# Side-chain changes in a nanobody against a DUF5131 family protein

This site on a DUF5131 family protein from Acidilobus posed a problem of mixed chemistry. Aromatic and aliphatic side chains lay among charged groups and loop backbone, so a binder had to cover greasy surface without leaving polar atoms buried and unpaired.

The target sequence, possibly a single domain of the protein, was: MALSPDQGRRRPVSPNKSWNPVTGCPHLCTYCWAMKLLEGKLKDSPKYRNGFKPTFHPEELLKARFRPGDTVFVVDMGDLFSDAMPREWVEAVLRRAREFPSTRFMFLTKNPARYSEFLDVLPRNSVLGVTIETNRDDLARSVSRAPPPSRRHEAMSELRWPYKYISVEPLMDFDLEVMVSWAADIRPVSAHVGYDNWNSRLPEPPLWKARELVRRLSAITYVSVGSMREPWYETLLRRRAEGLGSP

The starting binder, a 123-residue nanobody, was: QVQLVESGGGLVQAGGSLRLSCAASGRIDSSYTFGWFRQAPGKERESVAAIMWKEGLTHYADSVKGRFTISRDNSKNTVYLQMNSLKPEDTAVYYCAAGPLSPNRGFSQYNYWGQGTQVTVSS

Residues are numbered sequentially along each chain, not by an antibody scheme. All structures and outcomes here come from computation, with no affinity measured. Each mutant was compared with the parent sequence, meaning the best design up to that point.

In the starting model, the binder's CDR1 lay against target N16, K17 and S18, and CDR2 against the helical residues W33, L37, K41 and L42. CDR3 made the most extensive contact, reaching target P15, F73, D76 and their neighbors.

Mutant 1. L57K, in CDR2, gave a much lower predicted affinity. Binder L57 had rested against target L37 and K41, whereas the mutant could not be placed on the target with confidence. There were therefore no reliable new contacts to interpret, but a positive charge brought close to target K41 and K43 may have been repelled. Leucine was retained.

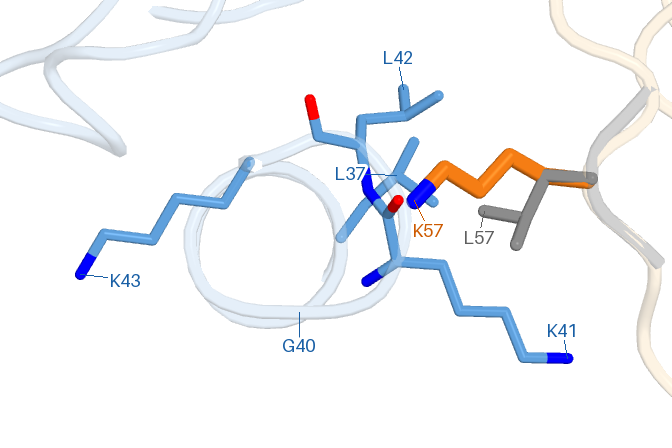
L57K near target L37, K41, L42 and K43, with the mutant laid onto the earlier pose, the old side chain in gray, the new one in orange and target residues in blue. Each close-up shows one of several predicted models, with close polar atoms joined by dashes; the description keeps to bonds found in a majority of the models.

Mutant 2. With P100F, in CDR3, predicted affinity was higher. The proline had touched target P15, N16 and K17 and made a backbone hydrogen bond to S18. Phenylalanine lacked that bond but packed against P15, K17, S18 and F73, and its larger ring plausibly covered this partly hydrophobic patch better. The pose also shifted, and binder P103 gained a backbone hydrogen bond with target W33, so the benefit may not have been purely local. This mutant became the parent sequence.

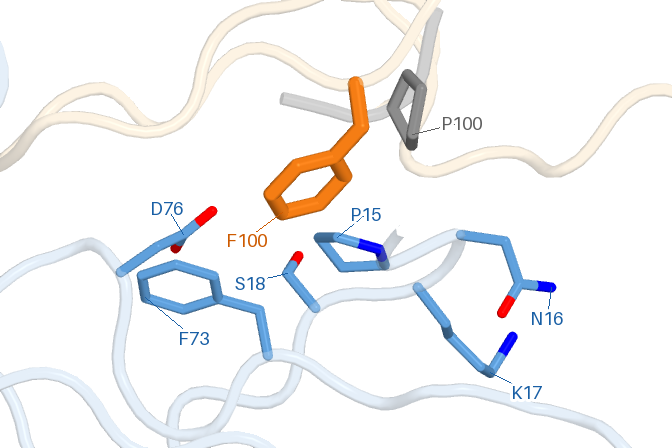
P100F beside target P15, K17, S18 and F73, with the old binder laid onto the new pose.

Mutant 3. S102N, also in CDR3, lowered predicted affinity. Serine and asparagine both lay against target F73, so the direct contact did not explain the result. Nearby, binder N104 lost its hydrogen bond to the backbone of target V75, which suggested that the larger amide disturbed the loop. Serine stayed.

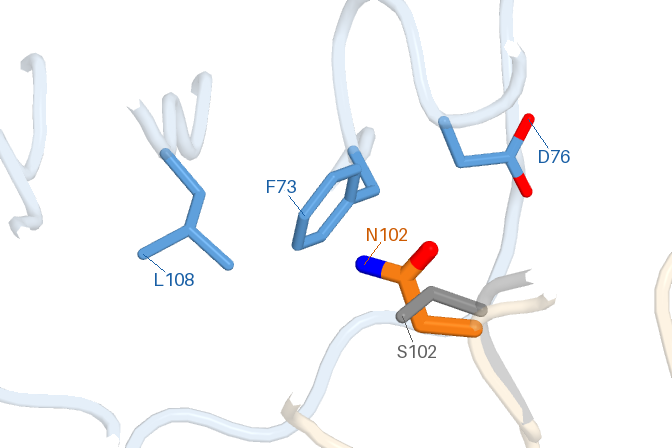
S102N with target F73, D76 and L108.

Mutant 4. Predicted affinity was also lower for R105K, in CDR3. In the parent model, arginine packed against target F73 and L108 and hydrogen-bonded to the backbone of G78. Lysine kept these contacts and added others, including bonds to the backbone of V75 and L108. However, binder P103 lost its backbone bonds with target W33 and A34, and binder N104 lost its bond to V75. The lysine may have settled in at its neighbors' expense, and the change was dropped.

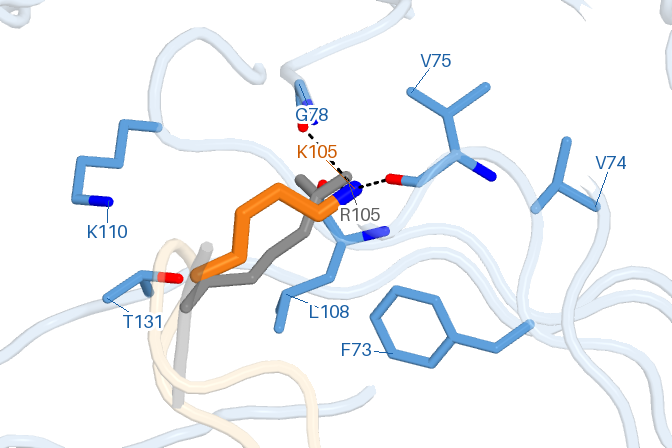
R105K among target F73, V75, G78, L108 and T131.

Mutant 5. P103M, in CDR3, left predicted affinity about the same. Proline had touched target A34, D76 and M77, with backbone hydrogen bonds to W33 and A34. Methionine extended the packing to W33 and L37 and exchanged the W33 backbone bond for one to D76. The extra hydrophobic contact may have been offset by the loss of proline's rigidity. The parent sequence kept P103.

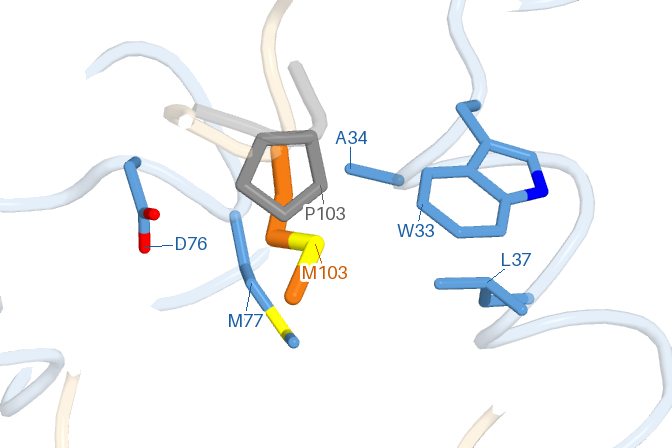
P103M with target W33, A34, L37, D76 and M77.

Mutant 6. L57E raised predicted affinity. Like the leucine it replaced, glutamate packed against target L37 and L42, and no salt bridge appeared. Together with mutant 1, this suggested that the lysine-bearing target helix preferred a negative neighbor to a positive one. CDR3 may also have contributed, since binder L101, P103 and F107 gained contacts with target W198, W33 and S14, respectively. The change was carried forward, giving the parent sequence P100F+L57E.

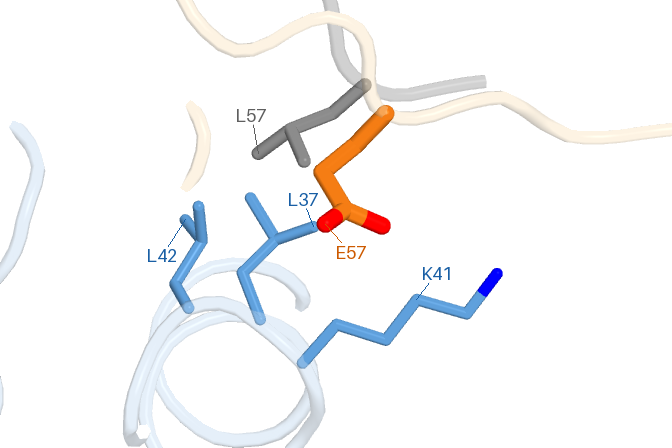
L57E beside target L37, K41 and L42.

Mutant 7. For R105N, predicted affinity was higher. In the model of this parent sequence, R105 lay in a different place than before, against target Y31, P170, D196 and W198, with a salt bridge to D196 and a hydrogen bond to the Y31 backbone. Asparagine kept only the packing on Y31 and P170, while binder S102 gained contact with target D76. The lost contacts could not account for the improvement, but a long, charged side chain may have been costly to accommodate here. R105N joined the parent sequence.

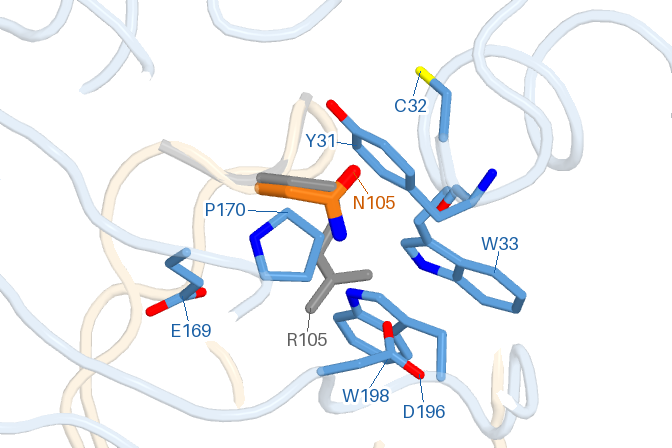
R105N with target Y31, P170, D196 and W198.

Mutant 8. F107T, in CDR3, made predicted affinity much lower. The phenylalanine had covered target S14, P15 and H192. Threonine touched P15, F73 and M106 and made a backbone hydrogen bond to E169, but binder S102, N104 and S108 each lost a contact. A small, polar residue probably could not replace the ring's broad surface or hold the surrounding loop in the same way. F107 was kept.

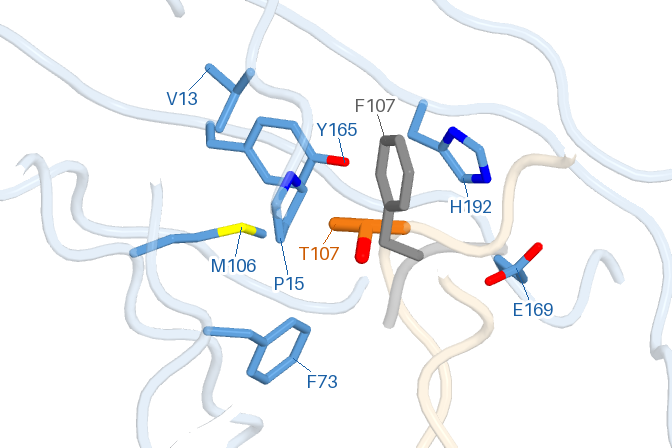
F107T among target P15, F73, M106, E169 and H192.

Mutant 9. Predicted affinity was far lower with N104Y, in CDR3. Asparagine had packed against target F73 and D76 and hydrogen-bonded to the backbone of V75, D76 and G78. Tyrosine kept the D76 backbone bond but lost the other two, reaching instead toward target C25, C32 and F52 and bonding to H27. The ring was probably unable to fit where the compact amide had paired with the target's main chain. The change was discarded.

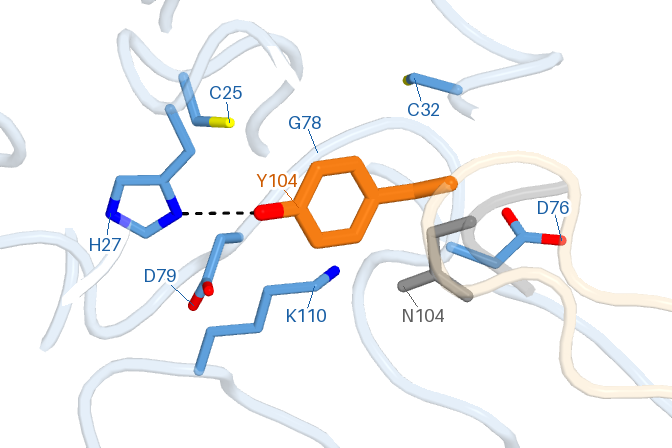
N104Y with target C25, H27, C32, D76 and G78.

Mutant 10. N104I likewise gave a much lower predicted affinity. Isoleucine, whose side chain cannot form hydrogen bonds, lost all of the asparagine's bonds and packed against target C25, C32, A34, F52, M77 and G78, with a backbone bond to K110. The pose shifted, and binder P103 lost its backbone bonds with target W33 and A34. Because isoleucine is close to asparagine in size, bulk alone seemed an unlikely explanation. N104 remained.

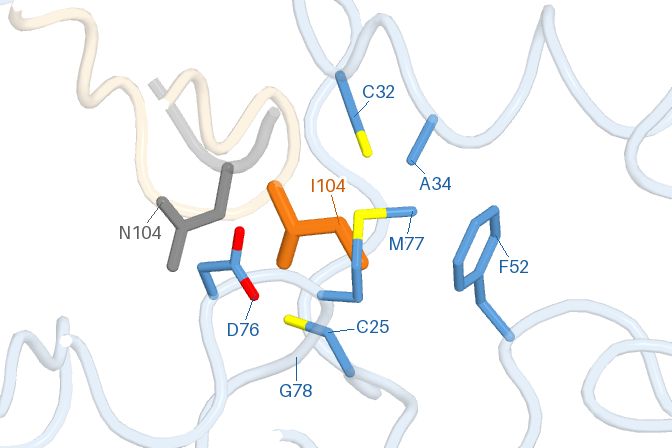
N104I among target C25, C32, A34, F52, M77 and G78.

Mutant 11. N105G made no appreciable difference to predicted affinity. The asparagine's packing on target Y31 and P170 disappeared, and glycine only grazed E169. This suggested that the gain in mutant 7 came from removing arginine more than from adding asparagine. The parent sequence was unchanged.

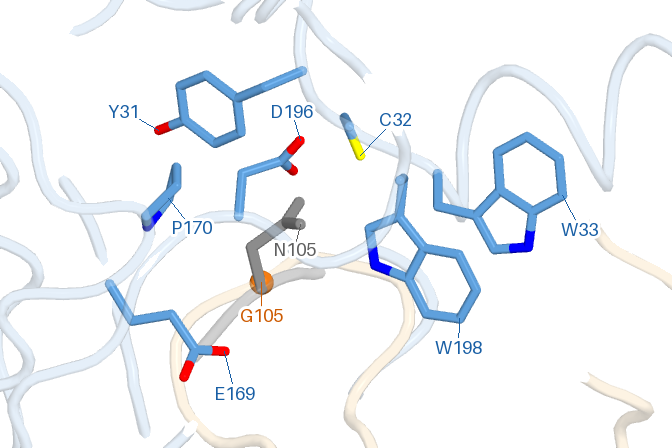
N105G near target Y31, E169 and P170.

Mutant 12. With D29P, in CDR1, predicted affinity stayed about level. Aspartate had packed against target K17 and formed a salt bridge with it, whereas proline merely brushed N16. The ion pair was apparently worth little, as is common when water competes for both charges. D29 was left in place.

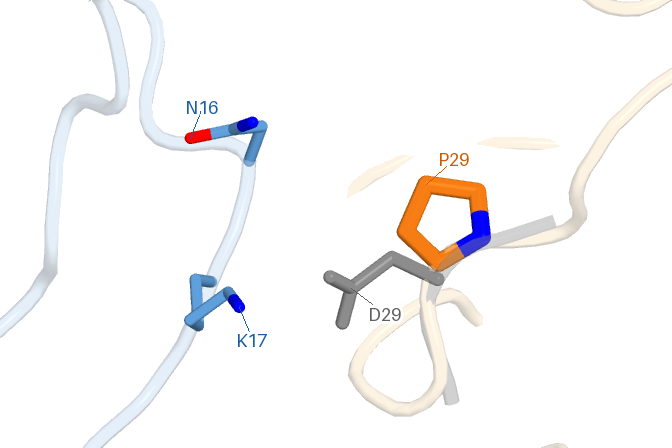
D29P beside target N16 and K17.

Mutant 13. Predicted affinity was essentially unchanged by N105S. Serine kept the contact with target Y31 but not with P170, and binder S102 lost its contact with target D76. As with glycine, a small neutral residue seemed sufficient at this position. The change was not adopted.

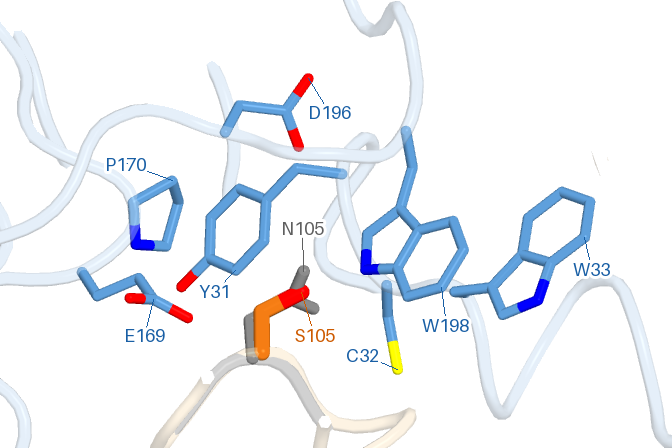
N105S near target Y31 and P170.

Mutant 14. N104E resulted in a much lower predicted affinity. Glutamate lost the asparagine's bonds to target V75, D76 and G78, lying instead against C25, C32, F52 and G78 with a backbone bond to K110. A carboxylate cannot donate hydrogen bonds as an amide does, and it may have been unwelcome near target D76 and D79. Aromatic, aliphatic and acidic replacements had all lost the V75 and G78 bonds, which pointed to a need for asparagine's particular geometry. N104 was retained.

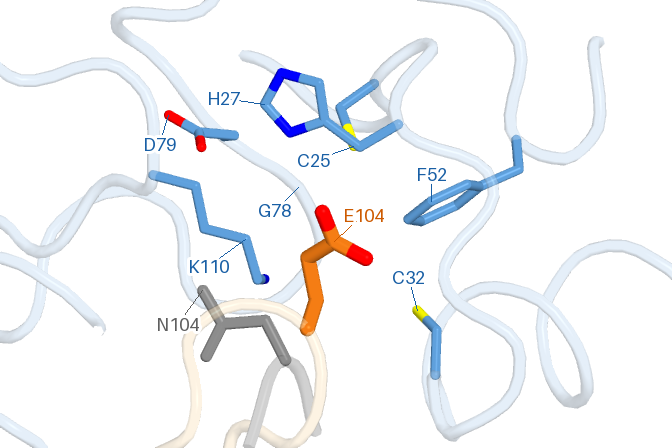
N104E with target C25, C32, F52, G78, D79 and K110.

The best design overall was mutant 7, L57E+P100F+R105N, with a confidently modelled interface and a predicted affinity much higher than that of the starting binder.

Its sequence was: QVQLVESGGGLVQAGGSLRLSCAASGRIDSSYTFGWFRQAPGKERESVAAIMWKEGETHYADSVKGRFTISRDNSKNTVYLQMNSLKPEDTAVYYCAAGFLSPNNGFSQYNYWGQGTQVTVSS

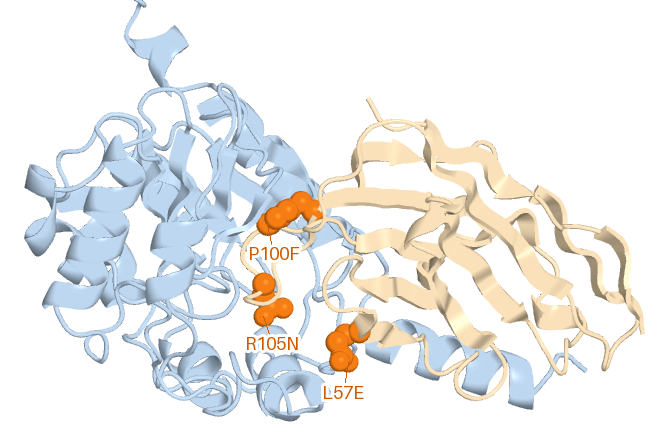
The whole final complex, with the target in pale blue, the binder in pale orange and the side chains that differ from the start as orange spheres.

Against this target, the predictions favored an interface carried mainly by CDR3. They favored aromatic rings at binder position 100, against target P15 and F73, and at 107, against P15 and H192. Between these, they favored a small serine at 102 and, above all, asparagine at 104, bonded to the backbone of target V75 and G78. Position 105 did best with a short neutral residue, and position 57 with glutamate beside the target's lysine-bearing helix. Methionine at 103 and loss of the salt bridge at 29 were tolerated without benefit. The features to avoid were lysine at 57, long positive side chains at 105, a larger amide at 102, a small polar residue at 107, and any of the tested replacements for N104.